# Exploring replacements in a minibinder for a PilZ domain-containing protein

The target is a PilZ domain-containing protein from Oligoflexales.

Target sequence: MSGQAVRRRYIRAAPDDNEYVQIDHKLEGDFTFSYAALVVEESPLGGCSIVCLDSVGLEKGSVCRMKVGHMAPLRSEIVWVKVLDEHVVRLGVKFLE

Starting binder: QLSIEDQILEILPILLQLEKEDRLGEDSPRIESLVSRFISKFGKSDDPELKALYEWYEKERKQ

A model of the two together, with the target as the first chain:
């Protein structure tokens, strides 16, 4: 079975180079990631939404650093959380730098 | 620490299952697009784990 139906629903909003996010809970020091995420949607107002494992432990109001694709790490705030499954969440992210 | 690929291998099958069960609601179009983009990349990869995910995804779509 082809993925033609799925591919025909494809949306061009997300840039190809920004598909991966690395998350570092530390706000200072060398950037090291504990979690990765996938970009769902970018916002023209300086943010994005991502999906990641619920074990990331980020809540609305949490602040961390995120490296989106090949970009330098940015201080980031979680502005909403949507639970998709017991193990996967979608997070709304606002970049603070 | 799990690599980006290892964490993706944990996330993407869950998203695919939610899509098959019609549990994504308003998130469905964006999540389907995301899954499609990553699966297309995995089909071209030399990494055996990523190729296995691609093959699993192709089988699951046919059901």
């Amino acid at each position: 079975m082809s993925g033609q139906a799925v591919r025909r629903r494809y949306i061009r909003a997300a840039p190809d180079d920004n598909e991966y996010v690395q998350i570092d809970h530390k706000l200072e020091g060398d950037f090291t990631f504990s979690y990765a995420a996938l970009v769902v949607e970018e916002s023209p107002l300086g943010g994005c939404s991502i999906v990641c494992l619920d074990s990331v432990g980020l809540e609305k109001g949490s602040v961390c650093r995120m490296k989106v694709g090949h970009m330098a790490p940015l201080r980031s705030e979680i502005v909403w959380v949507k639970v998709l499954d017991e193990h996967v969440v979608r997070l709304g992210v606002k970049f603070l730098e | 620490q799990l690599s980006i690929e290892d964490q993706i291998l944990e996330i993407l099958p869950i998203l695919l299952q939610l899509e098959k069960e019609d549990r994504l609601g308003e998130d469905s179009p964006r999540i389907e697009s995301l899954v499609s983009r990553f699966i297309s990349k995995f089909g071209k990869s030399d990494d055996p784990e990523l190729k296995a995910l691609y093959e699993w995804y192709e089988k699951e779509r046919k059901q």

All structures and binding effects described here come from computation, not from measurement.

## E to R at position 10, F to Q at position 38

Problem: How do a charge reversal in the binder's first helix and a polar side chain in its second compare with the starting design?

Solution: The mutant ranks higher and becomes the reference, the design that carries forward. Position 10 rests against target L53 either way. Q38 keeps the old ring's contact with target L38 and hydrogen-bonds to target E19 and Y20, where F38 only packed. An amide may suit this partly polar patch, though neither replacement is tested alone.

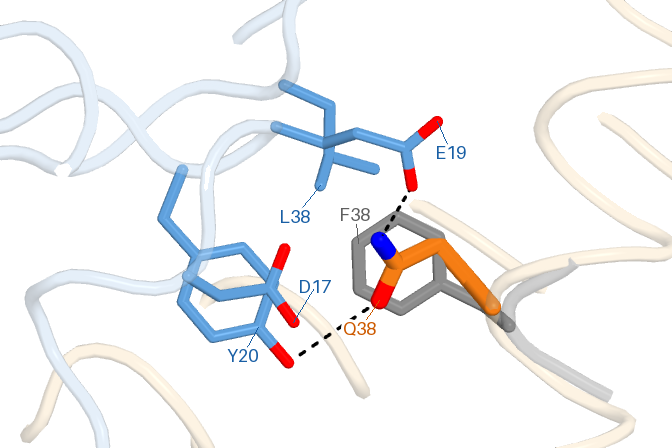
F to Q at position 38 near target E19, Y20 and L38, with the old side chain overlaid in gray, the new one in orange and target residues in blue. Dashes in these pictures mark polar contacts in a single prediction; the text goes by what most predictions agree on, which may be fewer bonds.

## I to P at position 4, D to G at position 27, L to P at position 34, Q to V at position 38

Problem: What do two prolines, a glycine and a valine do within the helices?

Solution: They are predicted to impair binding greatly. Of the target's Y20, Q22, F33 and A36, position 4 keeps only F33. Position 27 loses its salt bridges to target K82 and R90, position 38 loses its hydrogen bonds, and the binder shifts. Proline and glycine may also destabilize the helices.

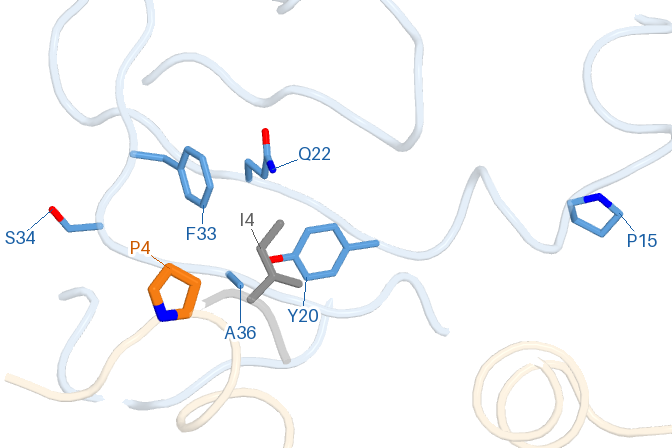
I to P at position 4, with target Y20, Q22, F33 and A36.

## I to M at position 8, R to I at position 30, I to A at position 31, D to F at position 46

Problem: How do these nonpolar replacements fare across two helices and a loop?

Solution: The mutant ranks far lower. M8 adds a contact with target A36, but the binder moves, and position 30 leaves target V40 and E41 for target I11. A31 loses its predecessor's faint contacts, and loop position 46 stays unengaged. No single cause can be separated out.

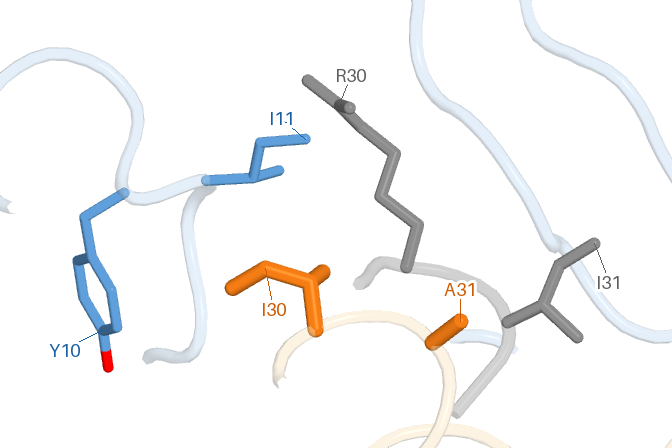
R to I at position 30 and I to A at position 31, overlaid in the new pose with target Y10 and I11.

## K to P at position 41, F to Y at position 42

Problem: What follows from changing two neighbors late in helix 2?

Solution: Binding is predicted to improve, and this mutant becomes the reference. P41 gives up a salt bridge to target D17, while Y42 just grazes target Y20. Elsewhere, binder I8 reaches target A37 and binder E26 pairs with target K82. The local contacts do not readily explain the gain.

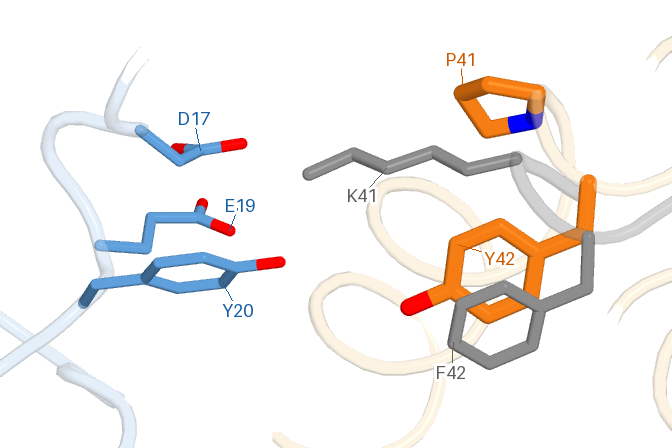
K to P at position 41 and F to Y at position 42, with target D17, E19 and Y20.

## L to V at position 2, L to F at position 15, L to A at position 24, L to T at position 50

Problem: What happens when four scattered leucines change together?

Solution: The design ranks far lower. In the reference, L15 in helix 1 sits against target V51, while the other three only brush the target. The mutant cannot be placed reliably, so its contacts are unknown. These leucines may help hold the binder's own fold together.

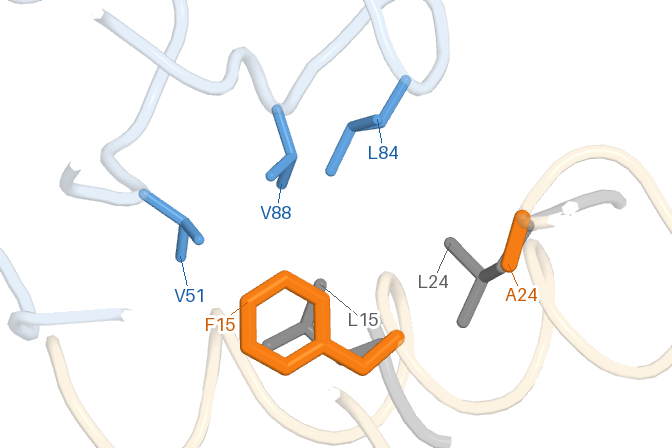
L to F at position 15 and L to A at position 24, laid onto the reference pose with target V51, L84 and V88.

## Q to E at position 1, E to W at position 49

Problem: Do an acidic first residue and a large ring in helix 3 alter the ranking?

Solution: It stays about the same, and the reference is kept. Position 1 loses light contact with target F33 and S34, and position 49 loses a salt bridge to target R8. Those interactions appear dispensable.

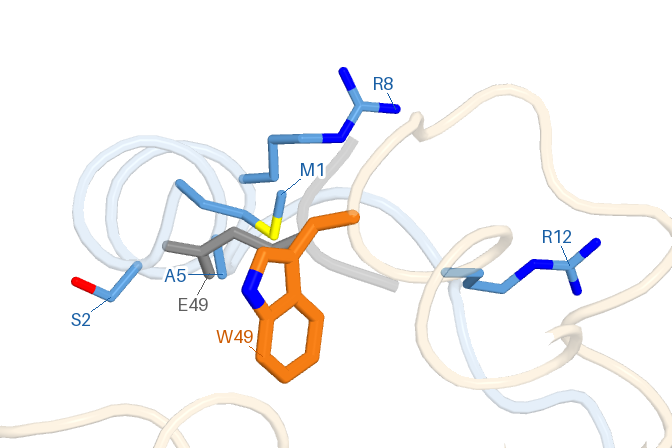
E to W at position 49, with target A5, R8 and R12.

## I to M at position 8, R to Q at position 30, Q to L at position 38

Problem: How does the design respond to three replacements on its target-facing surface?

Solution: Predicted binding is greatly impaired. M8 still touches target Y20 and L38 but loses target A37. Q30 trades a salt bridge with target E41 for hydrogen bonds to target E41 and R90. The binder's new L38 lies against target E19 without the glutamine's hydrogen bond, and covering a carboxylate with a nonpolar group may contribute to the drop.

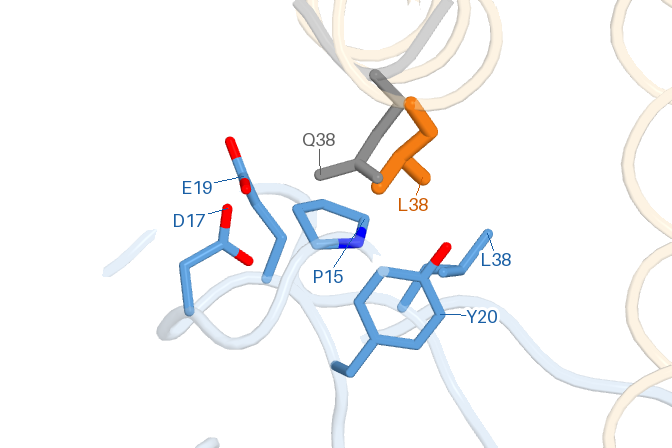
Q to L at binder position 38, with target E19, Y20 and L38.

## D to N at position 6, L to T at position 24, L to V at position 34, D to N at position 47

Problem: What comes of neutralizing two aspartates and shortening two leucines?

Solution: This mutant ranks lower. Positions 6, 24 and 47 have little or no target contact beforehand and none that persists afterward. V34 in helix 2 still meets target L38 and V40, although the binder settles differently and its R37 loses a salt bridge to target E19. Valine's weaker preference for helices could play a part.

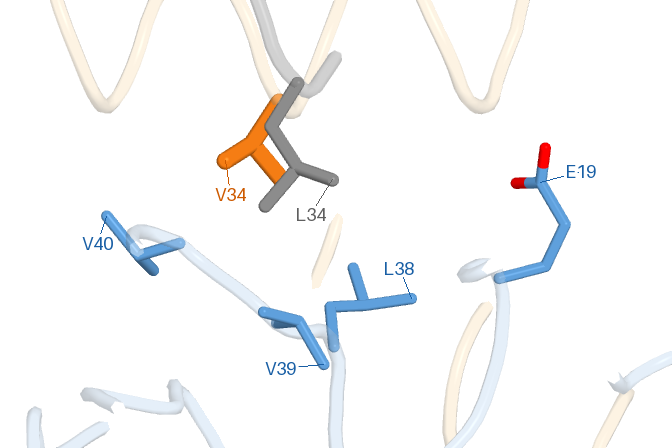
L to V at position 34, with target E19, L38, V39 and V40.

## Q to M at position 1, Q to F at position 38, L to E at position 50

Problem: What if the original ring returns to helix 2, alongside changes at the N-terminus and in helix 3?

Solution: The combination ranks far lower. F38 spreads over target A14, E19, Y20 and L38, but the hydrogen bond to E19 disappears and the binder shifts. M1 meets target S34, and E50 only skims the target. Although three residues change, the result fits a preference for glutamine at position 38.

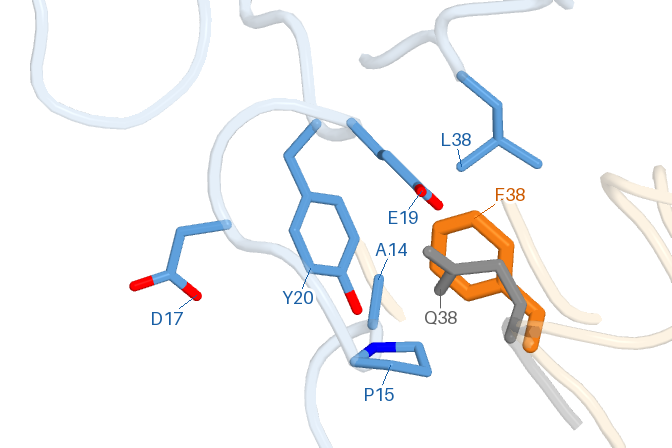
Q to F at position 38, with target A14, E19, Y20 and L38.

## Q to H at position 1, L to F at position 34

Problem: How do rings at the N-terminus and in the middle of helix 2 fare?

Solution: They are predicted to impair binding sharply. H1 rests on target S34. F34 keeps target L38 but exchanges the target's nonpolar V40 for its charged E19, while binder Q38 loses contact with target L38. The ring may fit this spot less well than leucine does.

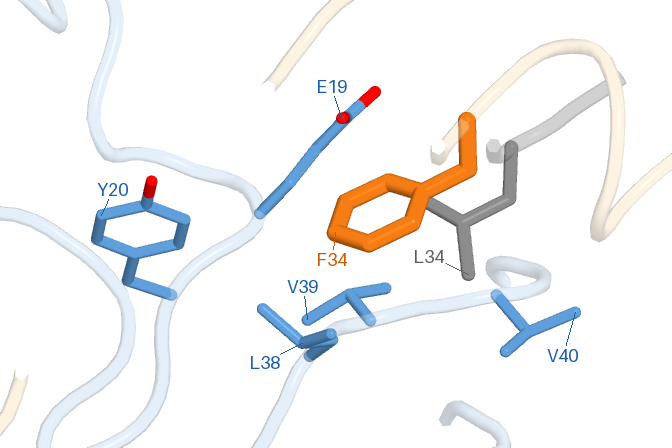
L to F at position 34, with target E19, Y20, L38 and V40.

## E to I at position 5, R to Q at position 10, I to V at position 31, L to F at position 34

Problem: What does F34 do in different company?

Solution: Again the mutant ranks far lower. Position 5 stays off the target, while Q10 and V31 preserve contacts with target L53 and V40, respectively. The binder shifts, and F34 leaves target L38 to lie against target P15, V39 and V40. This second drop strengthens the suspicion about F34 without isolating it.

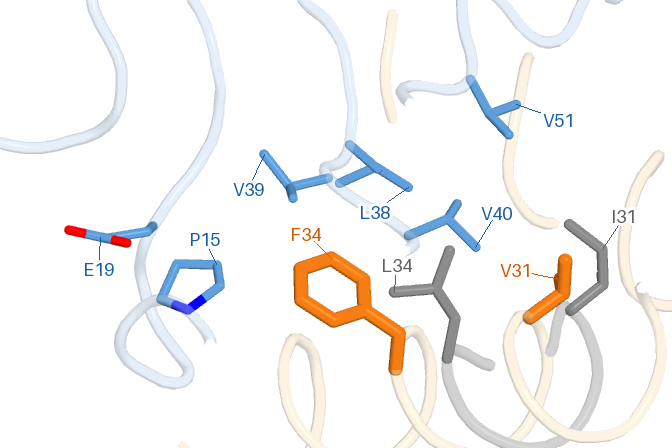
L to F at position 34 and I to V at position 31, with target P15, L38, V39 and V40.

## Q to P at position 1, S to P at position 3, L to Q at position 50

Problem: What is the effect of two prolines in the opening loop and an amide in helix 3?

Solution: The mutant ranks higher and takes over as the reference. P1 settles against target S34, while P3 makes no lasting contact. Where L50 only brushed target R12, Q50 lies against target R12 and A13 and hydrogen-bonds to the A13 backbone. That bond, a stiffer N-terminus or both could account for the gain.

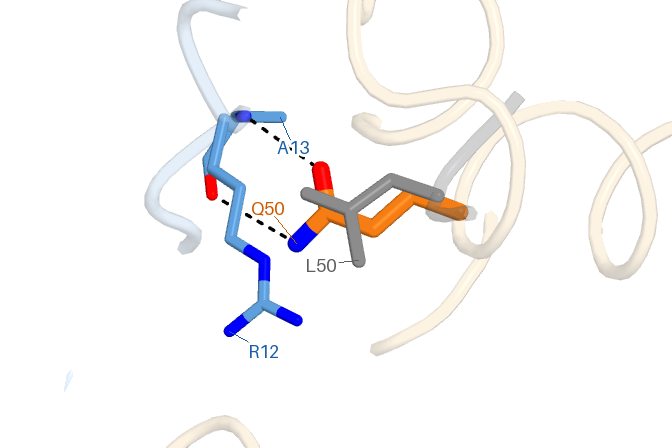
L to Q at position 50, with target R12 and A13.

## L to G at position 12, S to D at position 45

Problem: How do a glycine in helix 1 and an acid in a loop affect the prediction?

Solution: The ranking falls far lower. G12 loses the leucine's contact with target L38, D45 loses the serine's faint contacts around target R12, and the binder repositions. Glycine probably both removes useful nonpolar surface and loosens the helix, though D45 may share responsibility.

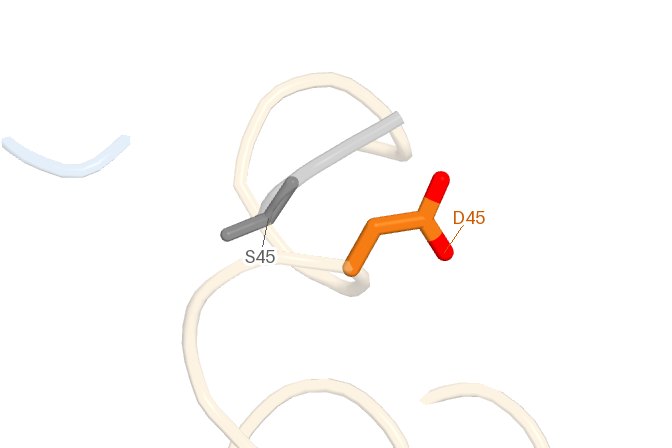
S to D at position 45, overlaid in the new pose, with no target residue near enough to draw.

## R to F at position 10, P to S at position 13, I to T at position 14, R to A at position 30

Problem: What happens when two arginines go and the middle of helix 1 becomes more polar?

Solution: These replacements are predicted to improve binding, giving a new reference. F10 keeps target L53 and adds target H87 and V88, a surface that plausibly suits an aromatic ring. T14 retains target V88 but loses target D85. S13 has no target partner, though removing proline may steady the helix.

A30 still touches target E41, giving up the salt bridge but also removing a positive charge near target R90. That bridge therefore seems unnecessary here, and its loss alone may not explain the earlier I30 and Q30 results.

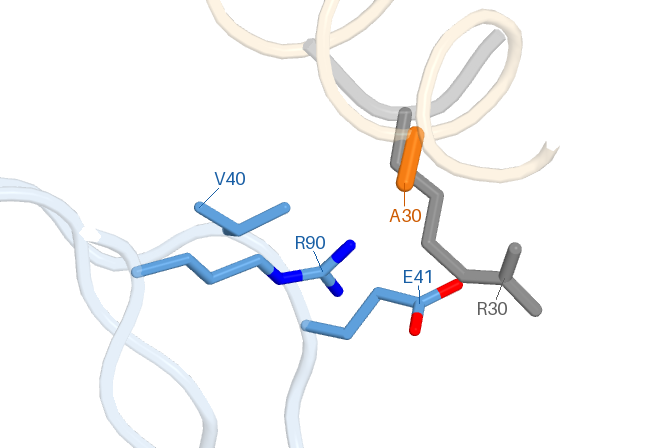
R to A at position 30, with target V40, E41 and R90.

## S to N at position 33, G to R at position 43

Problem: Do two larger side chains in helix 2 make a difference?

Solution: Predicted binding is essentially unchanged, so the reference stands. Neither position engages the target before or after. Small adjustments elsewhere, including a hydrogen bond from binder Q38 to the backbone of target E19, bring no clear benefit.

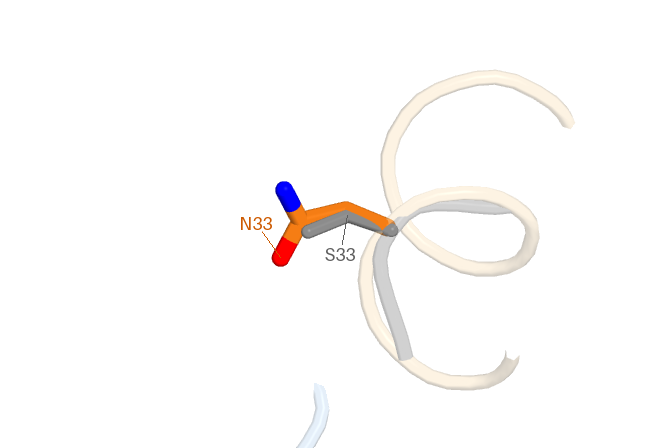
S to N at position 33, overlaid in the new pose, with no target residue close enough to show.

## K to N at position 44, E to R at position 49

Problem: What about removing a charge in helix 2 and reversing one in helix 3?

Solution: The mutant ranks about level with the reference and is not carried forward. Neither the old nor the new side chains hold a target contact, which probably explains the indifference.

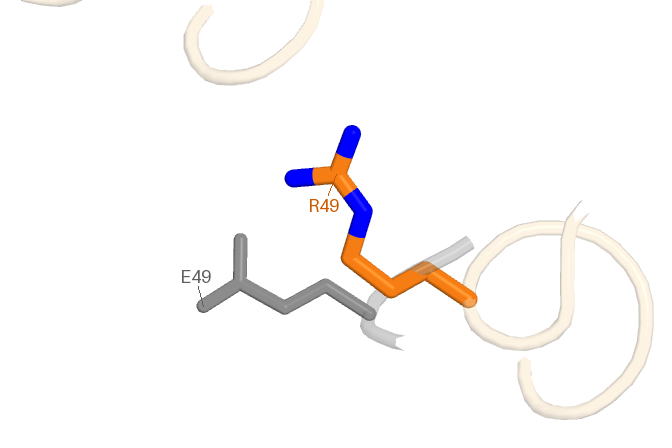
E to R at position 49, with no target residue within drawing range.

## The overall best design

The best design is the reference that introduces F10, S13, T14 and A30, and it also inherits P1, P3, Q38, P41, Y42 and Q50. It ranks far higher than the starting binder, and its interface is predicted with confidence.

Final binder: PLPIEDQILFILSTLLQLEKEDRLGEDSPAIESLVSRQISPYGKSDDPEQKALYEWYEKERKQ

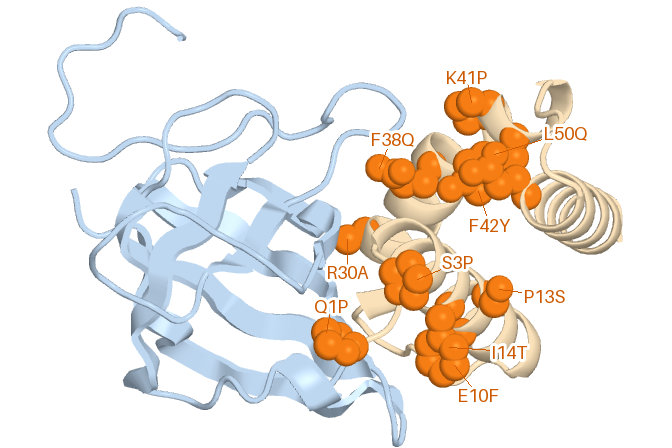
The final complex, with the target in pale blue, the binder in pale orange and side chains that differ from the start as orange spheres.

## What this target wants from a binder

The predictions favor a largely nonpolar face on helix 1, laid across the target's strands and nearby loops. Binder I4 meets target Y20, F33, Y35 and A36, binder I8 and L12 cover target L38, and binder I11 lies on target V51, C52 and L53. The binder's aromatic F10, small T14 and nonpolar L18 extend this face toward target L84 to V88. Polar groups complete it: binder Q7 hydrogen-bonds to the backbone of target S34 and A36, the acidic E26 pairs with target K82, and D27 pairs with target K82 and R90.

On helix 2, the predictions favor leucine at position 34 and glutamine at position 38, both against target L38, and they accept alanine at position 30. The hydrogen bonds of Q38 do not persist in the final model, so they may be only part of its appeal.

The replacements to avoid are those seen at the interface in lower-ranked mutants: proline or glycine in place of I4, L12 or D27, proline, valine or phenylalanine at position 34, and nonpolar side chains at position 38. Each comes bundled with other changes, so these are inferences. Proline is tolerated at positions 1, 3 and 41, but at the main helical contacts the predictions favor keeping side chains that match the target's shape and charge.